# A minibinder against a DUF866 domain-containing protein

The surface this binder covers is a stretch of β-strands and adjoining loops on a DUF866 domain-containing protein from Pentapetalae. It offers backbone groups for strand pairing, along with a mix of hydrophobic, polar and charged side chains. No binder here has been made or assayed, so all structures and binding effects are computed.

Target sequence: MVKFLLKIAADLQNLTNLQPQGGCDDPSFSYLFKCKLCLRDGTVTVIPGRGKPLTQEESEAENYAPLMLFECRGYEPIDYVFGGGWKVESLEGTKFEGVDLSGGDFAEYDEEGEYDVKISNLRSTFDVVK

Starting binder, 69 residues: PTEAIIYREGDKTVVDEIAGGEVKTFELDVSNYDMSAVAEITFFFKEDEVDIELLYKSGEVVRRRLEEQ

In the starting model, binder strand 1 pairs with the target through backbone hydrogen bonds from T2 to L37 and from A4 to C35. On binder strand 4, I41, F43 and F45 pair with target V46, V44 and G42. Each step places a mutation in the current lead, which begins as this design.

## Step 1: D29S

D29S in the binder is predicted to disfavor binding to the target. D29, on strand 3, has no lasting target contact, and the serine variant cannot be placed reliably on the target. The contacts do not explain the cost of removing this charge, and the starting design remains the lead.

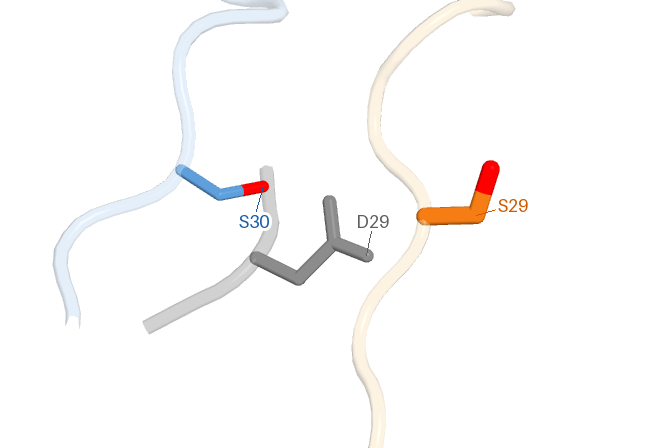
D29S overlaid on the earlier pose near target S30, with the old side chain gray, the new one orange and target residues blue. The close-ups each come from a single predicted structure, whose polar contacts are dashed; the discussion ignores those that don't recur across predictions.

## Step 2: V23T

V23T is a predicted regression from the current lead and is dropped. Binder V23, also on strand 3, makes no persistent contact with the target, and the variant's binding mode is uncertain. Threonine keeps the branched shape but swaps a methyl for a hydroxyl, so any effect may act through the binder's own fold.

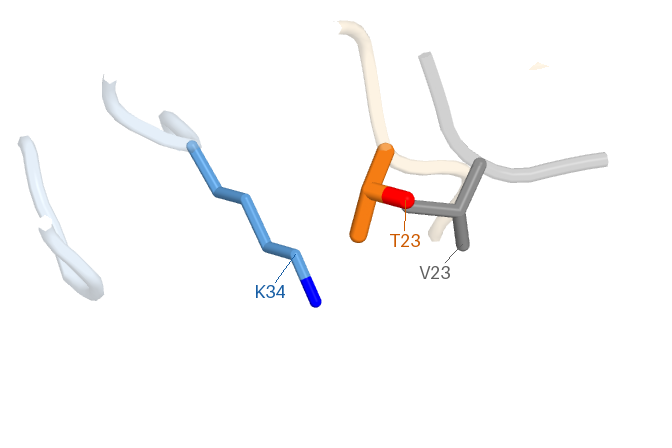
V23T overlaid on the earlier pose, with target K34.

## Step 3: A39I

Variant A39I is computed to be strongly affinity-lowering. Binder A39, on strand 4, only grazes target P48. The isoleucine variant has no dependable placement, but its larger, branched side chain may crowd this end of the paired strand. Alanine stays.

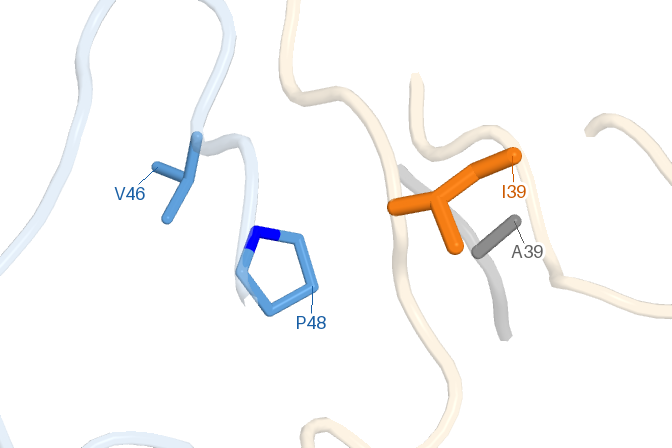
A39I overlaid on the earlier pose, with target V46 and P48.

## Step 4: R8A

If R8A is made, predicted binding is poorer. Binder R8, on strand 1, lightly brushes target S30, and the alanine variant does not settle into a clear pose. Truncation removes a charge and several hydrogen-bond donors, which may matter more than that faint contact suggests. Arginine is kept.

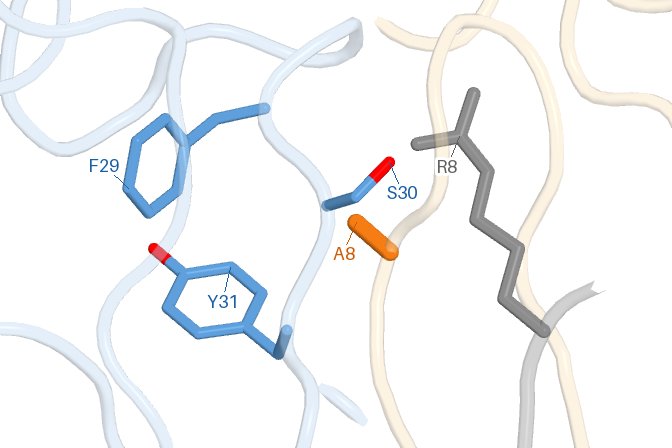
R8A overlaid on the earlier pose, with target F29, S30 and Y31.

## Step 5: I6Q

Introduced into the current lead, I6Q loosens modelled binding and is discarded. Binder I6, on strand 1, is in marginal contact with target L32, F33 and Y75. The glutamine's contacts are uncertain, though a polar amide plausibly suits these hydrophobic and aromatic neighbors less well than isoleucine.

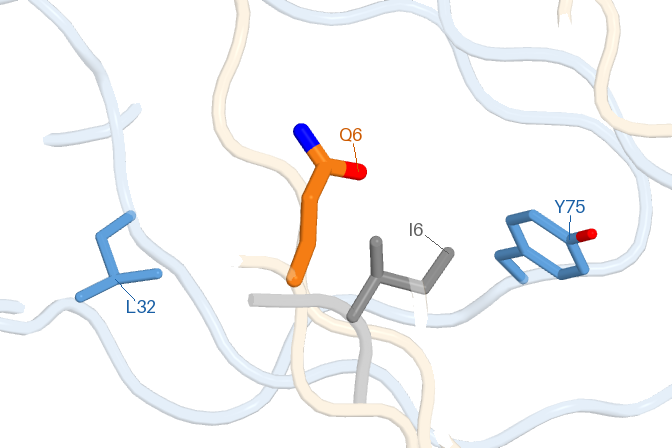
I6Q, with target L32 and Y75.

## Step 6: F43Q

F43Q, within the binding region, is predicted to disfavor binding strongly. Binder F43 hydrogen-bonds to target V44, backbone to backbone, and the variant yields no trustworthy complex. Glutamine could make the same backbone bond, so the loss probably lies with the ring, which may support the hydrophobic packing behind strand 4. F43 is retained.

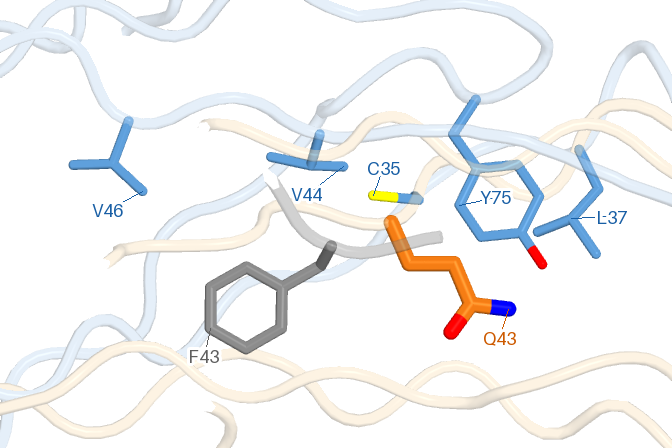
F43Q overlaid on the earlier pose, with target C35, L37, V44, V46 and Y75.

## Step 7: I5W

For I5W, the prediction is a regression from the current lead. Binder I5, on strand 1, just reaches target F33 and K34, whereas the variant's position is unresolved. Tryptophan is much bulkier and lacks the β-branching that favors a strand, and either difference could disturb pairing. The mutation is not kept.

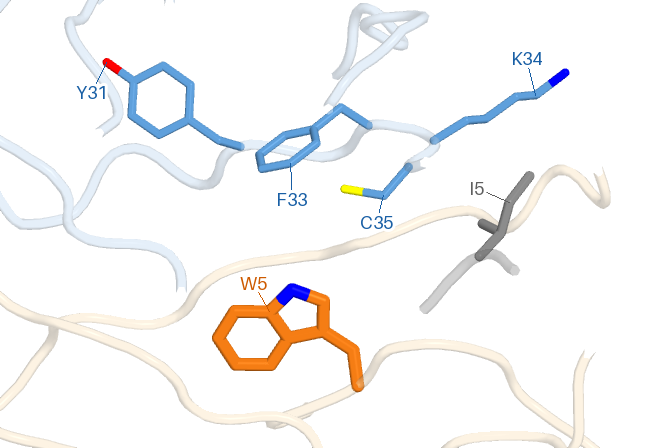
I5W overlaid on the earlier pose, with target Y31, F33, K34 and C35.

## Step 8: F44W

Variant F44W is predicted to be affinity-lowering. Binder F44, on strand 4, rests against target T43, and no reliable arrangement emerges with tryptophan. Both residues are aromatic, which suggests that ring size or shape matters beside this small threonine. Phenylalanine stays.

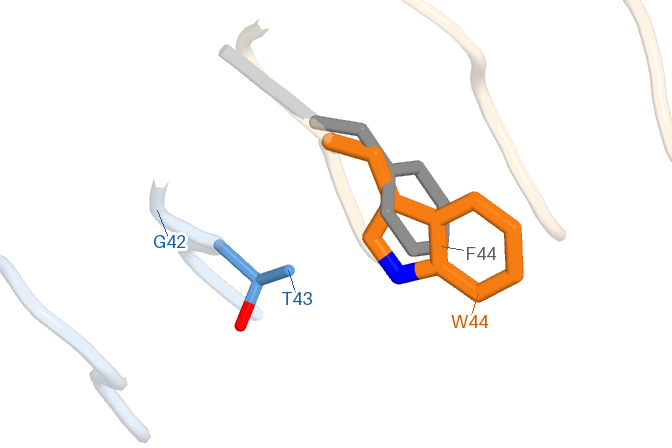
F44W, with target G42 and T43.

## Step 9: E47R

With E47R, binding is expected to be poorer. Binder E47 lies in the loop after strand 4, where it skims target D41. The variant's contacts cannot be read with confidence, but target R40 is also nearby and could repel an arginine while favoring a glutamate. The lead is unchanged.

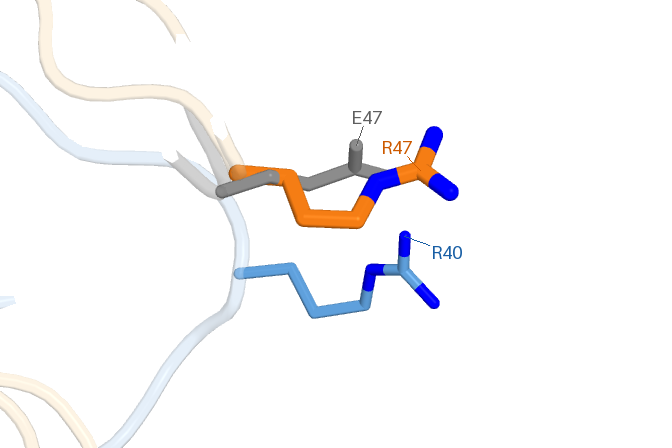
E47R, with target R40.

## Step 10: T42E

Built into the current lead, T42E greatly loosens predicted binding. Binder T42, on strand 4, both hydrogen-bonds to target T45 and packs against it, while the variant has no well-defined pose. A long, charged glutamate is probably a poor substitute in this compact pairing of two threonines. T42 is kept.

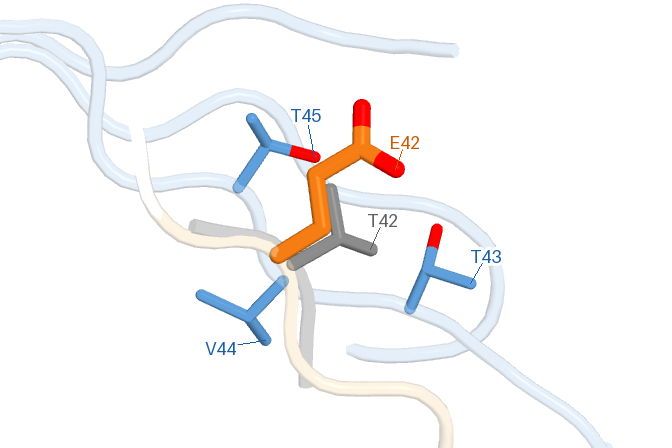
T42E, with target T43, V44 and T45.

## Step 11: Y7F

Y7F is computed to disfavor binding and is set aside. Binder Y7, on strand 1, makes only glancing contact with target L32, and the variant's placement is doubtful. The mutation removes just the hydroxyl, which has no evident hydrogen-bond partner on the target, so the contacts leave this result unexplained.

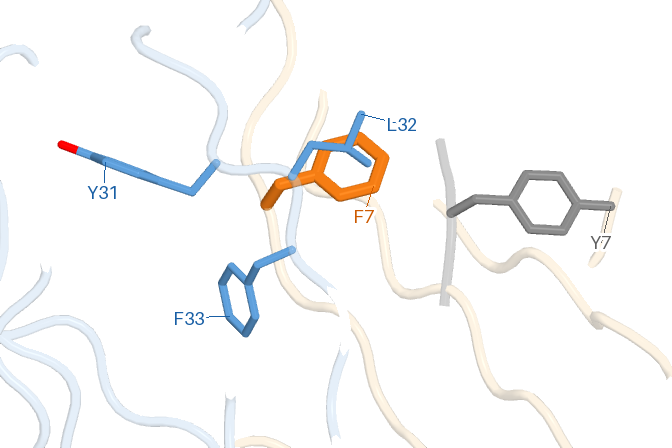
Y7F overlaid on the earlier pose, with target Y31, L32 and F33.

## Step 12: E27K

E27K comes out as a predicted regression from the current lead. Binder E27, on strand 3, holds no stable contact with the target, and the lysine variant gives no dependable pose. Charge reversal might alter interactions within the binder, but the interface offers no explanation. Glutamate stays.

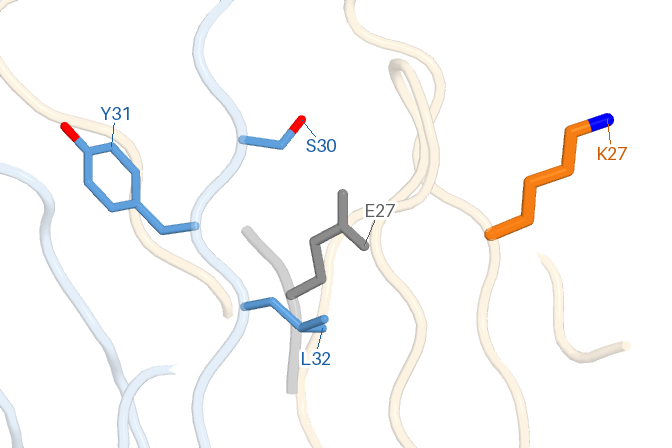
E27K overlaid on the earlier pose, with target S30, Y31 and L32.

## Step 13: E47Y

Variant E47Y is modelled as strongly affinity-lowering and is dropped. The glutamate's light touch on target D41 gives way to an uncertain binding mode. Arginine and tyrosine both lose ground at this loop position, so the likely common cause is removal of the negative charge near target R40.

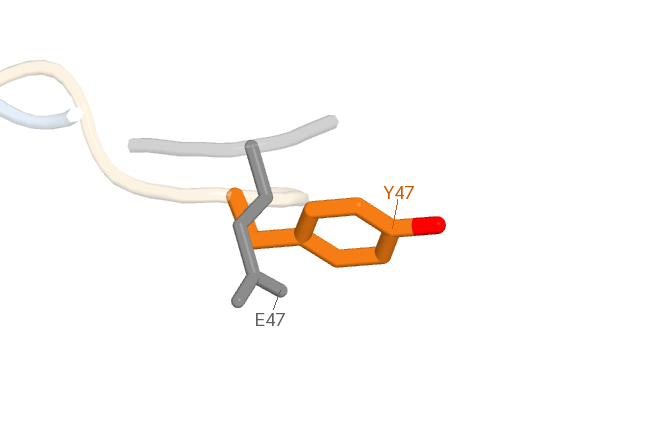
E47Y, with no target residue close enough to be drawn.

## Step 14: M35Q

If M35Q is made, the model expects poorer binding. Binder M35, in a loop, lies against target P27, and the variant cannot be positioned with confidence. Glutamine is similar in length but polar, and probably a less suitable partner for the nonpolar proline ring. The starting design is still the lead.

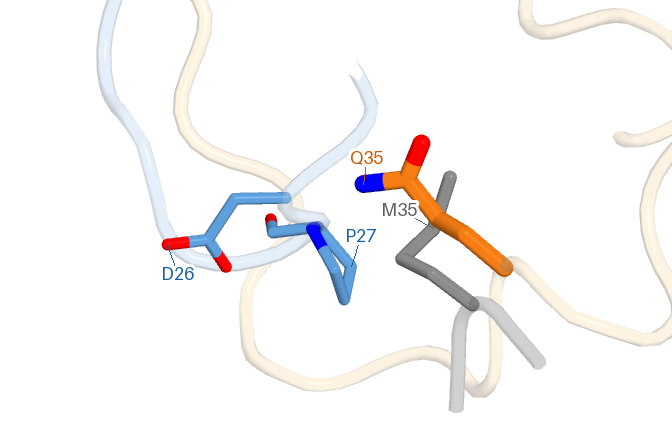
M35Q, with target D26 and P27.

## Step 15: E17R

Engineered into the current lead, E17R greatly tightens predicted binding, and the variant becomes the new lead. On binder strand 2, E17 grazes target L37, whereas R17 grazes target R40 and Y75. Such light contacts, one with a like charge, do not explain the gain.

The clearer changes are elsewhere. Binder E3 now packs against target K34 and forms a salt bridge with it, and binder V38 replaces M35 against target P27. Binder P1 loses its packing on target K36. The charge reversal may therefore act indirectly, by shifting how the binder sits.

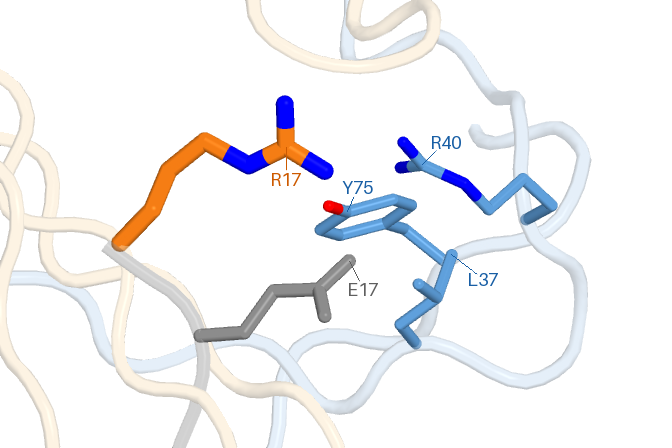
E17R, with target L37, R40 and Y75.

## Step 16: E40A

E40A, added to the lead carrying E17R, is predicted to favor binding and is kept. On binder strand 4, E40 packs against target T45 and I47, while A40 only brushes T45, V46 and I47. Binder E47 also gives up a backbone hydrogen bond to target D41 and gains a salt bridge with target R40.

Direct packing at position 40 decreases, yet the design improves. Removing a carboxylate from beside the hydrophobic target I47 may help, as may the new salt bridge.

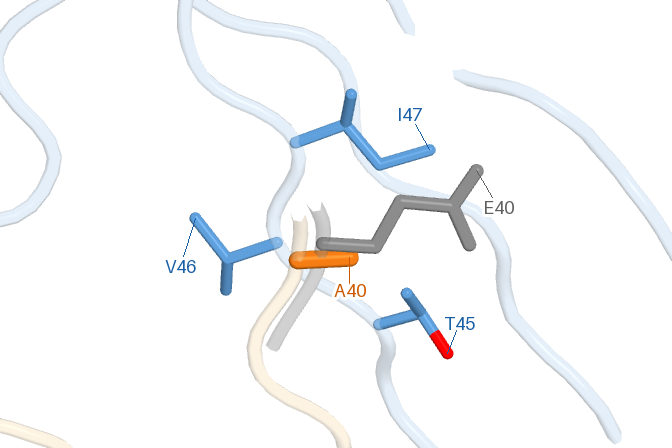
E40A, with target T45, V46 and I47.

## The final design

The best design carries E17R and E40A. Its predicted binding is far better than that of the start, and its interface is modelled with confidence.

Final sequence: PTEAIIYREGDKTVVDRIAGGEVKTFELDVSNYDMSAVAAITFFFKEDEVDIELLYKSGEVVRRRLEEQ

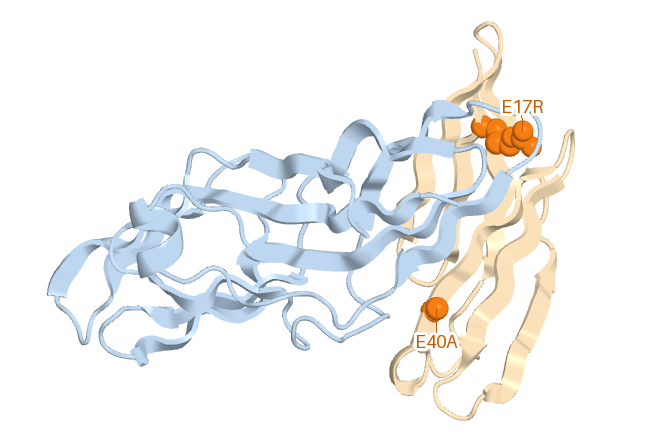
The final complex, with the target pale blue, the binder pale orange and the side chains that differ from the start as orange spheres.

## What this target wants from a binder

The predictions favor backbone pairing along two binder strands. On strand 1, T2, A4, I6 and R8 pair with target L37, C35, F33 and Y31. On strand 4, I41, F43 and F45 pair with target V46, V44 and G42.

Hydrophobic and aromatic side chains accompany this pairing. Binder I5 packs against target L32 and K34, I6 against Y31 and F33, and Y7 against L32. Binder F44 meets target T43, F45 covers G42, V44 and Y75, and the loop residue V38 rests on P27. Position 43 favors its ring over glutamine.

The favored polar contacts are binder T42 with target T45, binder R8 with the backbone of target S28, and salt bridges from the acidic binder residues E3 and E47 to target K34 and R40. Arginine at binder position 17 and alanine at 40 are preferred to glutamate, though both touch the target only lightly.

Judging from mutations of the starting design, the predictions argue most strongly against isoleucine at binder position 39, glutamate at 42, glutamine at 43 and tyrosine at 47. They also disfavor tryptophan at 5 or 44, glutamine at 6 or 35, phenylalanine at 7, alanine at 8 and arginine at 47. Even strand 3, where the mutated residues lack lasting target contacts, is predicted to do better without V23T, E27K or D29S.